A binder for this site on the bacterial transcription termination/antitermination protein NusG has a mixed surface to cover. Greasy side chains from a helix and neighbouring strands lie among acidic and basic ones. Covering the greasy ones releases water, but covering a polar group carries a cost unless the binder gives it a new partner.

The target sequence is: MPKQQINLGRNWYVIHTYSGYEDAVARNLKQRIEALGMQDKIFNVLVPKEKKIKIKNGKRVVIEEKIYPGYVFVDMLVTDDSWYVVRNTPMVTGFIGAGTTPRPVQDEEIKEILRKIVEEEPKYKIEFTIGDLVKIMDGPFKNSEGKVQEIDKERGRVKVLVSLFGRDTPIDLDFLQVKKE

The starting binder, a 71-residue miniprotein, is: QEEEEEEEEDKRLFKSIKRYMYRAIRKASGNKKLLLKKRKKFSKFESEYEKNGGKFSFSLAILFIQFIKSN

This is the structural model for those sequences.
Amino acid sequence: MPKQQINLGRNWYVIHTYSGYEDAVARNLKQRIEALGMQDKIFNVLVPKEKKIKIKNGKRVVIEEKIYPGYVFVDMLVTDDSWYVVRNTPMVTGFIGAGTTPRPVQDEEIKEILRKIVEEEPKYKIEFTIGDLVKIMDGPFKNSEGKVQEIDKERGRVKVLVSLFGRDTPIDLDFLQVKKE
Amino acid sequence: QEEEEEEEEDKRLFKSIKRYMYRAIRKASGNKKLLLKKRKKFSKFESEYEKNGGKFSFSLAILFIQFIKSN
């Protein structure tokens, strides 16, 4: 493999950005491609996102969450000028790779990104983990506290170990019914 | 043997992408311009997949990403 891979052929490459600026970087880079005449070398810009189910105000909402915070994917021919245009886009800190040489994203890495993007059954994004203390917000055990014993993200169910009548009792609850202390 | 497993995973991925594209096309049904644009991109994606002998490739990834950019 060449030590300096400035002319690597057309591939996906990854750039690092300040966290939270991924969409702004993508928009700004797209504008710069147009303004600087880079359409023959920089072809696509992607911020991969996947769907998640978040519990918000007692309701299930589907949100889109960035799969790789701080990273933007760029489909490009790497040359001195295309590299410069991408690298000097505001809030870009550099290419992922060895030194100044960008590392091409491998086909299997791209396939994994696509699998996450097309996932039909989004996973829950929850604020608690096994062992956490939670409060039961609804149902016959309302206001009881207990430790999370098991989590089923696919069904949106959680088992909470609650002390009832002097005995630790596992109670199967919906994610909507619990809140982290 | 590994090639056969990869081929089956590629077929599964293609099926998942196809379903995603169908859902996006259905959601676009109230916007004729967007609907026609998505249908055209979907047709191109399917044609490219058949040309590749049912294997996933860099060009297929590009076509799908261009499809989702039109959302």

All structures here are computed, and calculation, not experiment, also decides whether a change strengthens binding, weakens it or leaves it alone.

The binder initially makes contact mainly through its first and third helices. In the first, E6 and D10 form salt bridges with target K111, E9 with R115, and R19 and R23 with E120. Binder L13, I17 and Y20, with loop residue F56 and third-helix F64, cover the target helix from K111 to V118. Binder F58, I62 and I65 gather around target W12, on a strand. Each variant is built on the best design so far, the incumbent, and is compared with it.

We begin in the third helix with I62L, whose predicted effect on affinity is detrimental. Isoleucine here rests against target W12 and D75, whereas leucine keeps only W12, and binder F64 also loses touch with target I117. The two side chains are isomers, so moving the branch one carbon outward presumably spoils the fit. I62 stays.

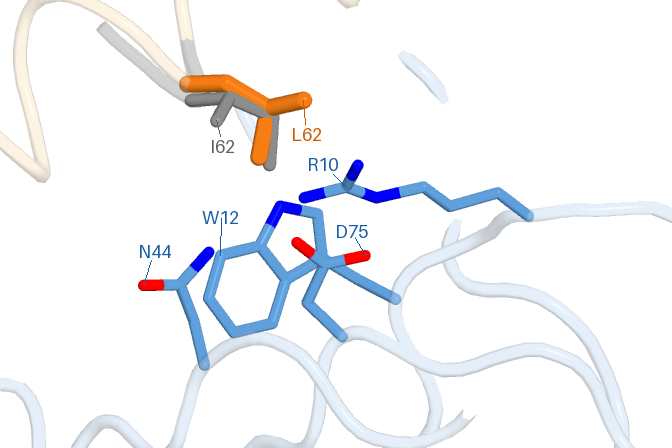
I62L beside target R10, W12, N44 and D75, with the old side chain in gray, the new one in orange and target residues in blue. Throughout, dashed lines are the polar contacts of just the one model drawn; the text counts only contacts that most of the models share.

R23K, in the first helix, is predicted to be binding-neutral. Arginine lies against target E120 and forms a salt bridge with it, while lysine keeps the charge but only grazes that glutamate. The bridge seems dispensable, perhaps because binder R19 also pairs with E120. A tie leaves the incumbent in place.

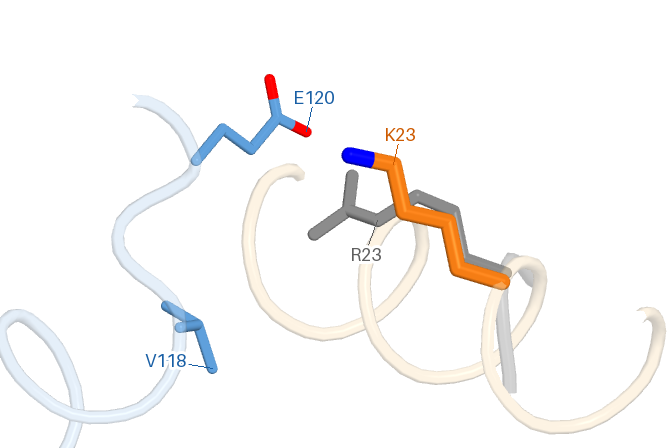
R23K with target V118 and E120.

Versus the incumbent, Q66A is expected to bind far worse. This third-helix position only brushes target N44, whether it holds glutamine or alanine. The other change, binder E9 leaving the like-charged target E108, should if anything help. The contacts do not explain a loss this large, and Q66 is retained.

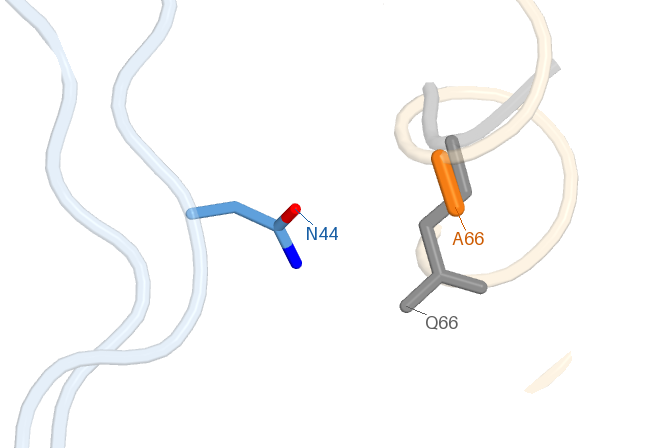
Q66A with target N44.

For S59K, also in the third helix, no effect on affinity is expected. Neither serine nor lysine makes lasting contact with the target, so the added charge apparently has nothing to act on. The serine remains.

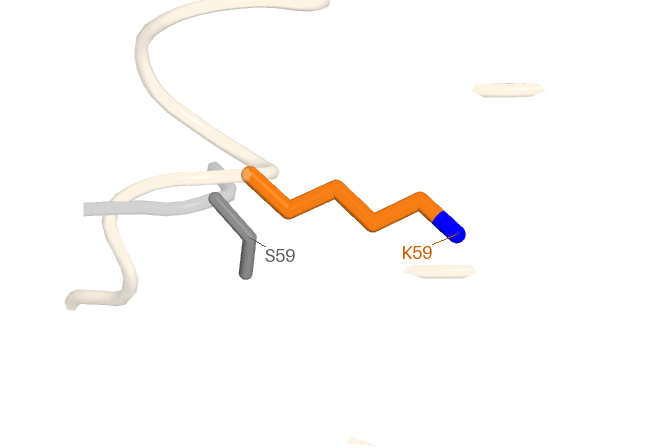
S59K, with no target residue close enough to be drawn.

The pair Y20L and A61Y is a large predicted loss for binding. Beforehand, Y20 in the first helix covers target V118, and A61 in the third lightly touches target I110 and L114. Afterwards the binder cannot be placed reliably, so there are no new contacts to read. A tyrosine may not fit in the alanine's space, or leucine may be a poor stand-in for the ring at position 20. We cannot separate the two, and neither is kept.

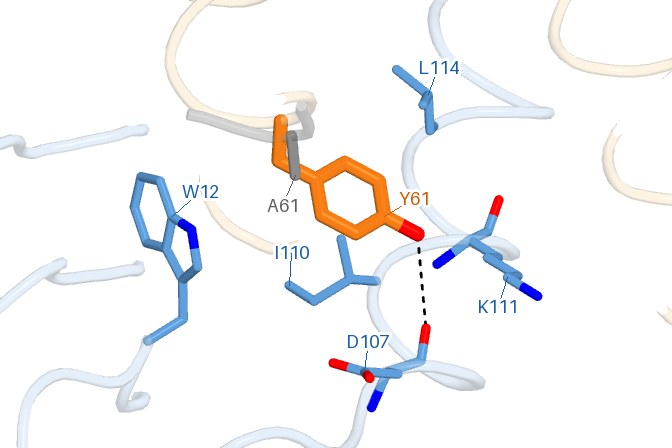
A61Y with target W12, D107, I110, K111 and L114.

Compared with the incumbent, the variant carrying F58Y and K69Y binds better in the model. Both positions belong to the third helix. Y58 keeps the phenylalanine's contacts with target R10, N11 and W12, and adds a hydrogen bond to D75. Y69 gives up the lysine's hydrogen bond to target N44, but lies against L46 and hydrogen-bonds to the backbone of V47. Binder Y20 also gains contact with target I117.

Tyrosine plausibly suits the border of a greasy patch, since its ring covers nonpolar surface while its hydroxyl meets a polar neighbour. Neither replacement can take the credit alone, and both pass into the new incumbent.

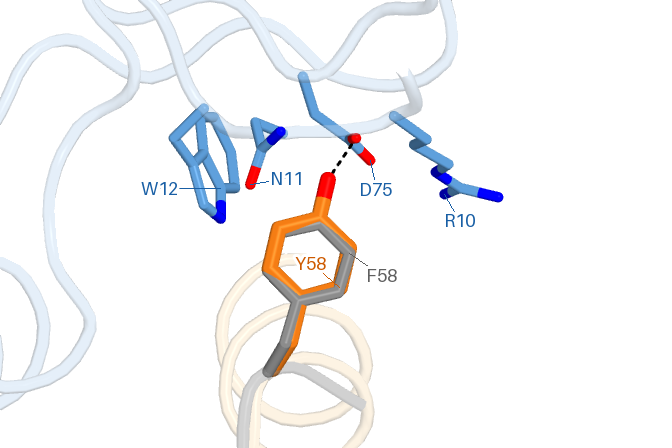
F58Y with target R10, N11, W12 and D75.

The computed effect on affinity of Y58R with F64Y is strongly detrimental. R58 leaves the tyrosine's seat against target R10, N11 and W12 and its bond to D75. Instead it hydrogen-bonds to N11 and the backbone of V105, and forms a salt bridge with D107. Y64 touches target L114 and V118 as the phenylalanine did, but brings a hydroxyl to a greasy surface. Among other shifts, binder L13 loses target L114 and R19 loses E120.

Either replacement could be responsible, and the new polar bonds evidently do not make up the deficit. Y58 and F64 stay.

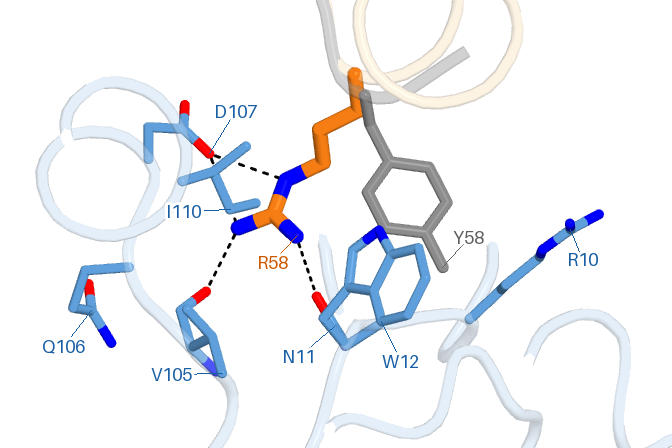
Y58R with target R10, N11, W12, V105, Q106, D107 and I110.

Q66H is a loss for binding, according to the prediction. Histidine makes a hydrogen bond to target N44, which glutamine only skims, but binder Y20 slips away from target I117. A small shift of the whole binder may cost more than the local bond earns. An added hydrogen bond is no guarantee of improvement, and the replacement is dropped.

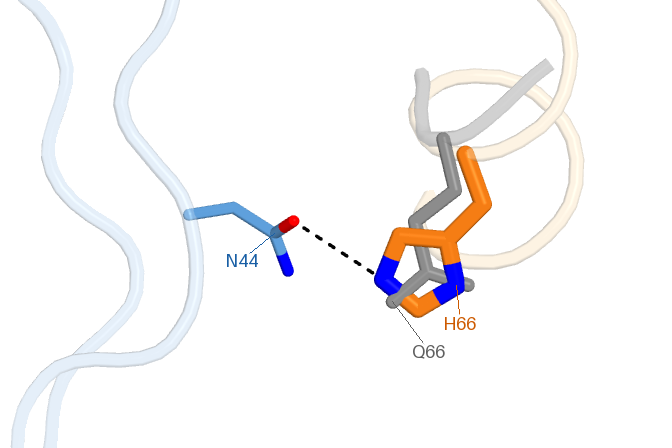
Q66H with target N44.

Set against the incumbent, D10W with Y20M, both in the first helix, is modelled to bind much worse. Tryptophan forfeits the aspartate's salt bridge to target K111 and finds no stable partner. Methionine keeps target V118 but loses the tyrosine's contact with I117.

The disturbance spreads: binder E6 also loses its bridge to K111, I17 loses V118, and F56 moves from L114 toward D107 and I110. Binder Y58 gains a hydrogen bond to the backbone of target W12. The likely reading is a loosened grip on the target helix, though the blame cannot be divided. Neither replacement is adopted.

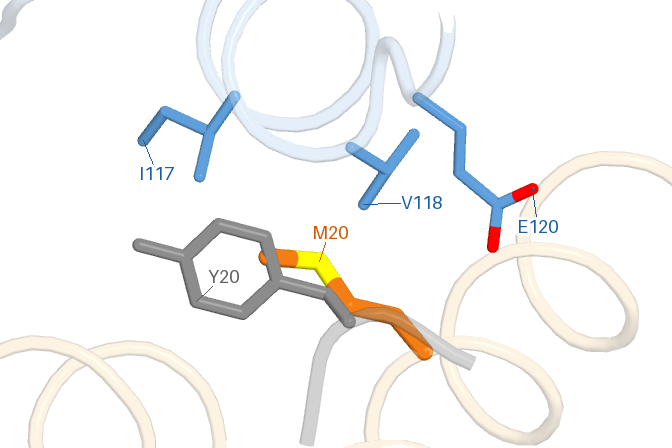
Y20M with target I117, V118 and E120.

No effect on affinity is predicted for L60Y. This third-helix position has no persistent target contact with either side chain. Binder F56 again trades target L114 for D107 and I110, and Y58 settles against D75. That movement of F56 thus need not be harmful in itself. L60 remains.

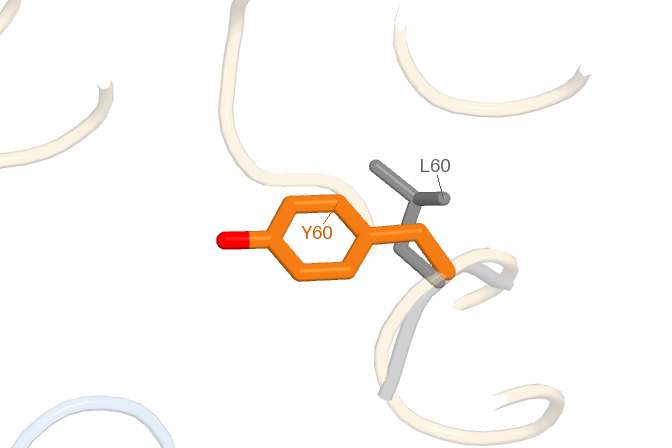
L60Y, with no target residue near enough to be drawn.

E9N together with I65R is a heavy computed loss for binding. In the incumbent, first-helix E9 sits near the like-charged target E108, and third-helix I65 nestles against target W12 and L46. The variant yields no trustworthy arrangement of the complex. Forcing a charged arginine onto that nonpolar patch is the natural suspect, but it is not tested apart from E9N. Both are discarded.

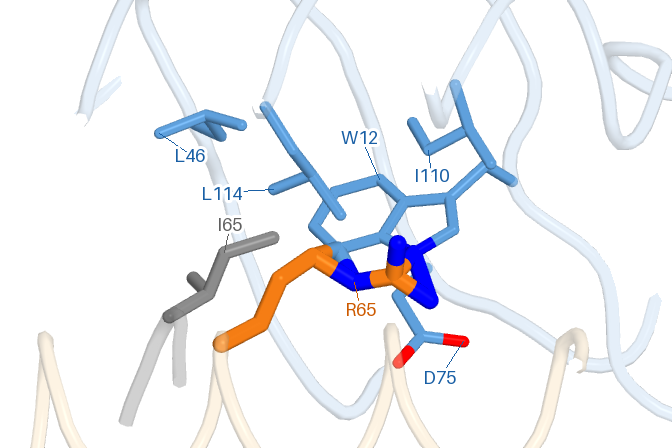
I65R with target W12, L46, D75, I110 and L114.

Relative to the incumbent, S70T is predicted to bind better. The position lies in the loop after the third helix, and neither serine nor threonine holds a contact with the target. The added methyl might steady the end of the binder, but the contacts offer no explanation. T70 joins the incumbent.

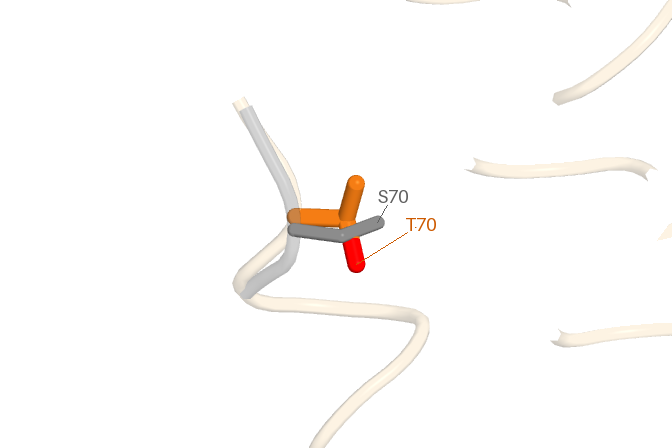
S70T, with no target residue within drawing range.

S59K returns on this new background, with no expected effect on affinity. Once more, neither side chain engages the target steadily, which supports the view that the position lies outside the interface. S59 is kept.

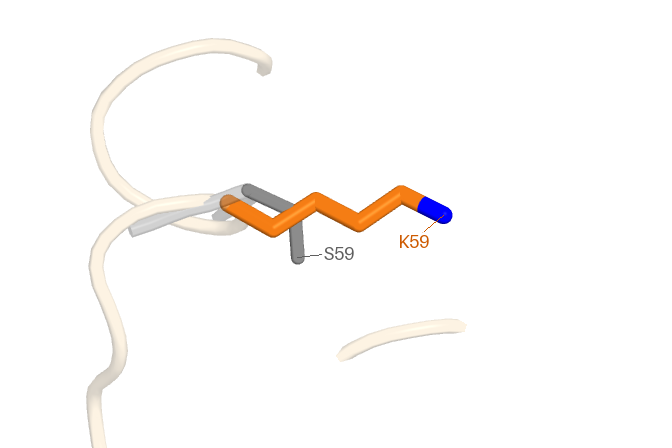
S59K on the updated binder, with no target residue close enough to be shown.

I65V is a predicted gain for binding. Isoleucine in the current incumbent touches target W12, L46 and L114, while valine, one carbon shorter, retains W12 and L46 and lets go of L114. Losing a contact can therefore accompany an improvement. Perhaps the space is tight, and a smaller branched, nonpolar side chain lets the third helix sit more comfortably. V65 is carried forward.

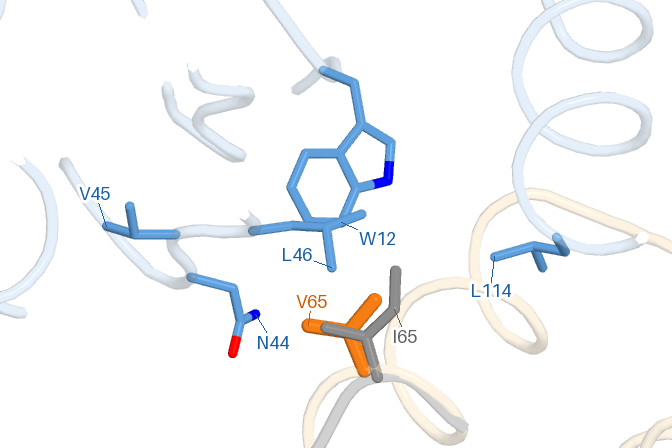
I65V with target W12, N44, V45, L46 and L114.

Versus the incumbent, Q66V is expected to bind about equally well. Valine, like glutamine, makes only glancing contact with target N44, and binder I17 picks up target L114. The amide is apparently not essential here, although the contacts do not reveal why valine is tolerated when alanine and histidine fared worse on earlier backgrounds. Q66 stays.

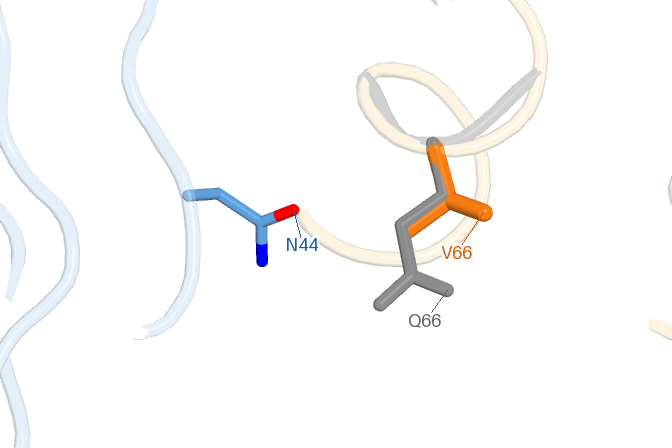
Q66V with target N44.

The modelled effect on affinity of L63S with Q66A, both in the third helix, is detrimental, and the binder shifts on the target. S63 hydrogen-bonds to target D75, where leucine had no lasting contact. A66 now presses against target W12, N44 and L46, where glutamine merely skimmed N44.

In the first helix, binder S16 gains target V118 and I17 gains L114, while E9 switches its salt bridge from R115 to K111. Binder E6 and F56 both lose K111. The new seating seems the poorer one despite its fresh contacts. The result agrees in direction with Q66A alone, but leaves the share of L63S unknown, and the incumbent stands.

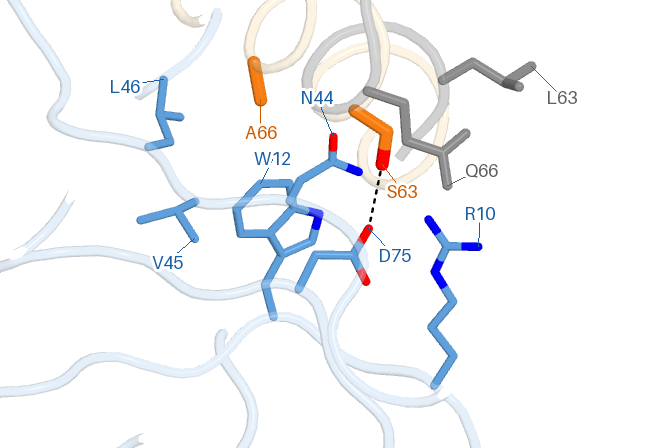
Q66A and L63S with target R10, W12, N44, V45, L46 and D75, the old binder laid onto the new pose.

The best design overall carries F58Y, I65V, K69Y and S70T. It is predicted to bind far better than the starting binder, and its interface is modelled with confidence.

Its sequence is: QEEEEEEEEDKRLFKSIKRYMYRAIRKASGNKKLLLKKRKKFSKFESEYEKNGGKFSYSLAILFVQFIYTN

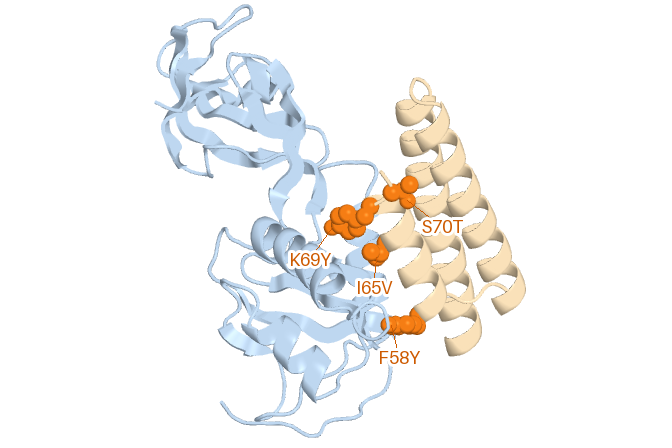
The whole final complex, with the target in pale blue, the binder in pale orange and the side chains that differ from the start as orange spheres.

For this target, the predictions favor nonpolar cover over two neighbouring patches, with polar partners at the edges. On the target helix, binder L13, I17, Y20, F56 and F64 cover the stretch from K111 to V118. Acidic residues at binder positions 6, 9 and 10 meet target K111 and R115, and R19 meets E120. Around target W12 and L46, the preference is for compact branched side chains, isoleucine at binder position 62 and valine at 65. Tyrosines at 58 and 69, favored as a pair, flank them and hydrogen-bond to target D75 and the backbone of V47.

Away from the main contacts, the predictions favor threonine at 70 and glutamine or valine at 66, and they tolerate the replacements tried at 23, 59 and 60. They argue against leucine at 62 and alanine or histidine at 66. With less certainty, because these were tried only in pairs, they also discourage arginine at 58 or 65, tyrosine at 61 or 64, and giving up the aspartate at 10 or the aromatic ring at 20.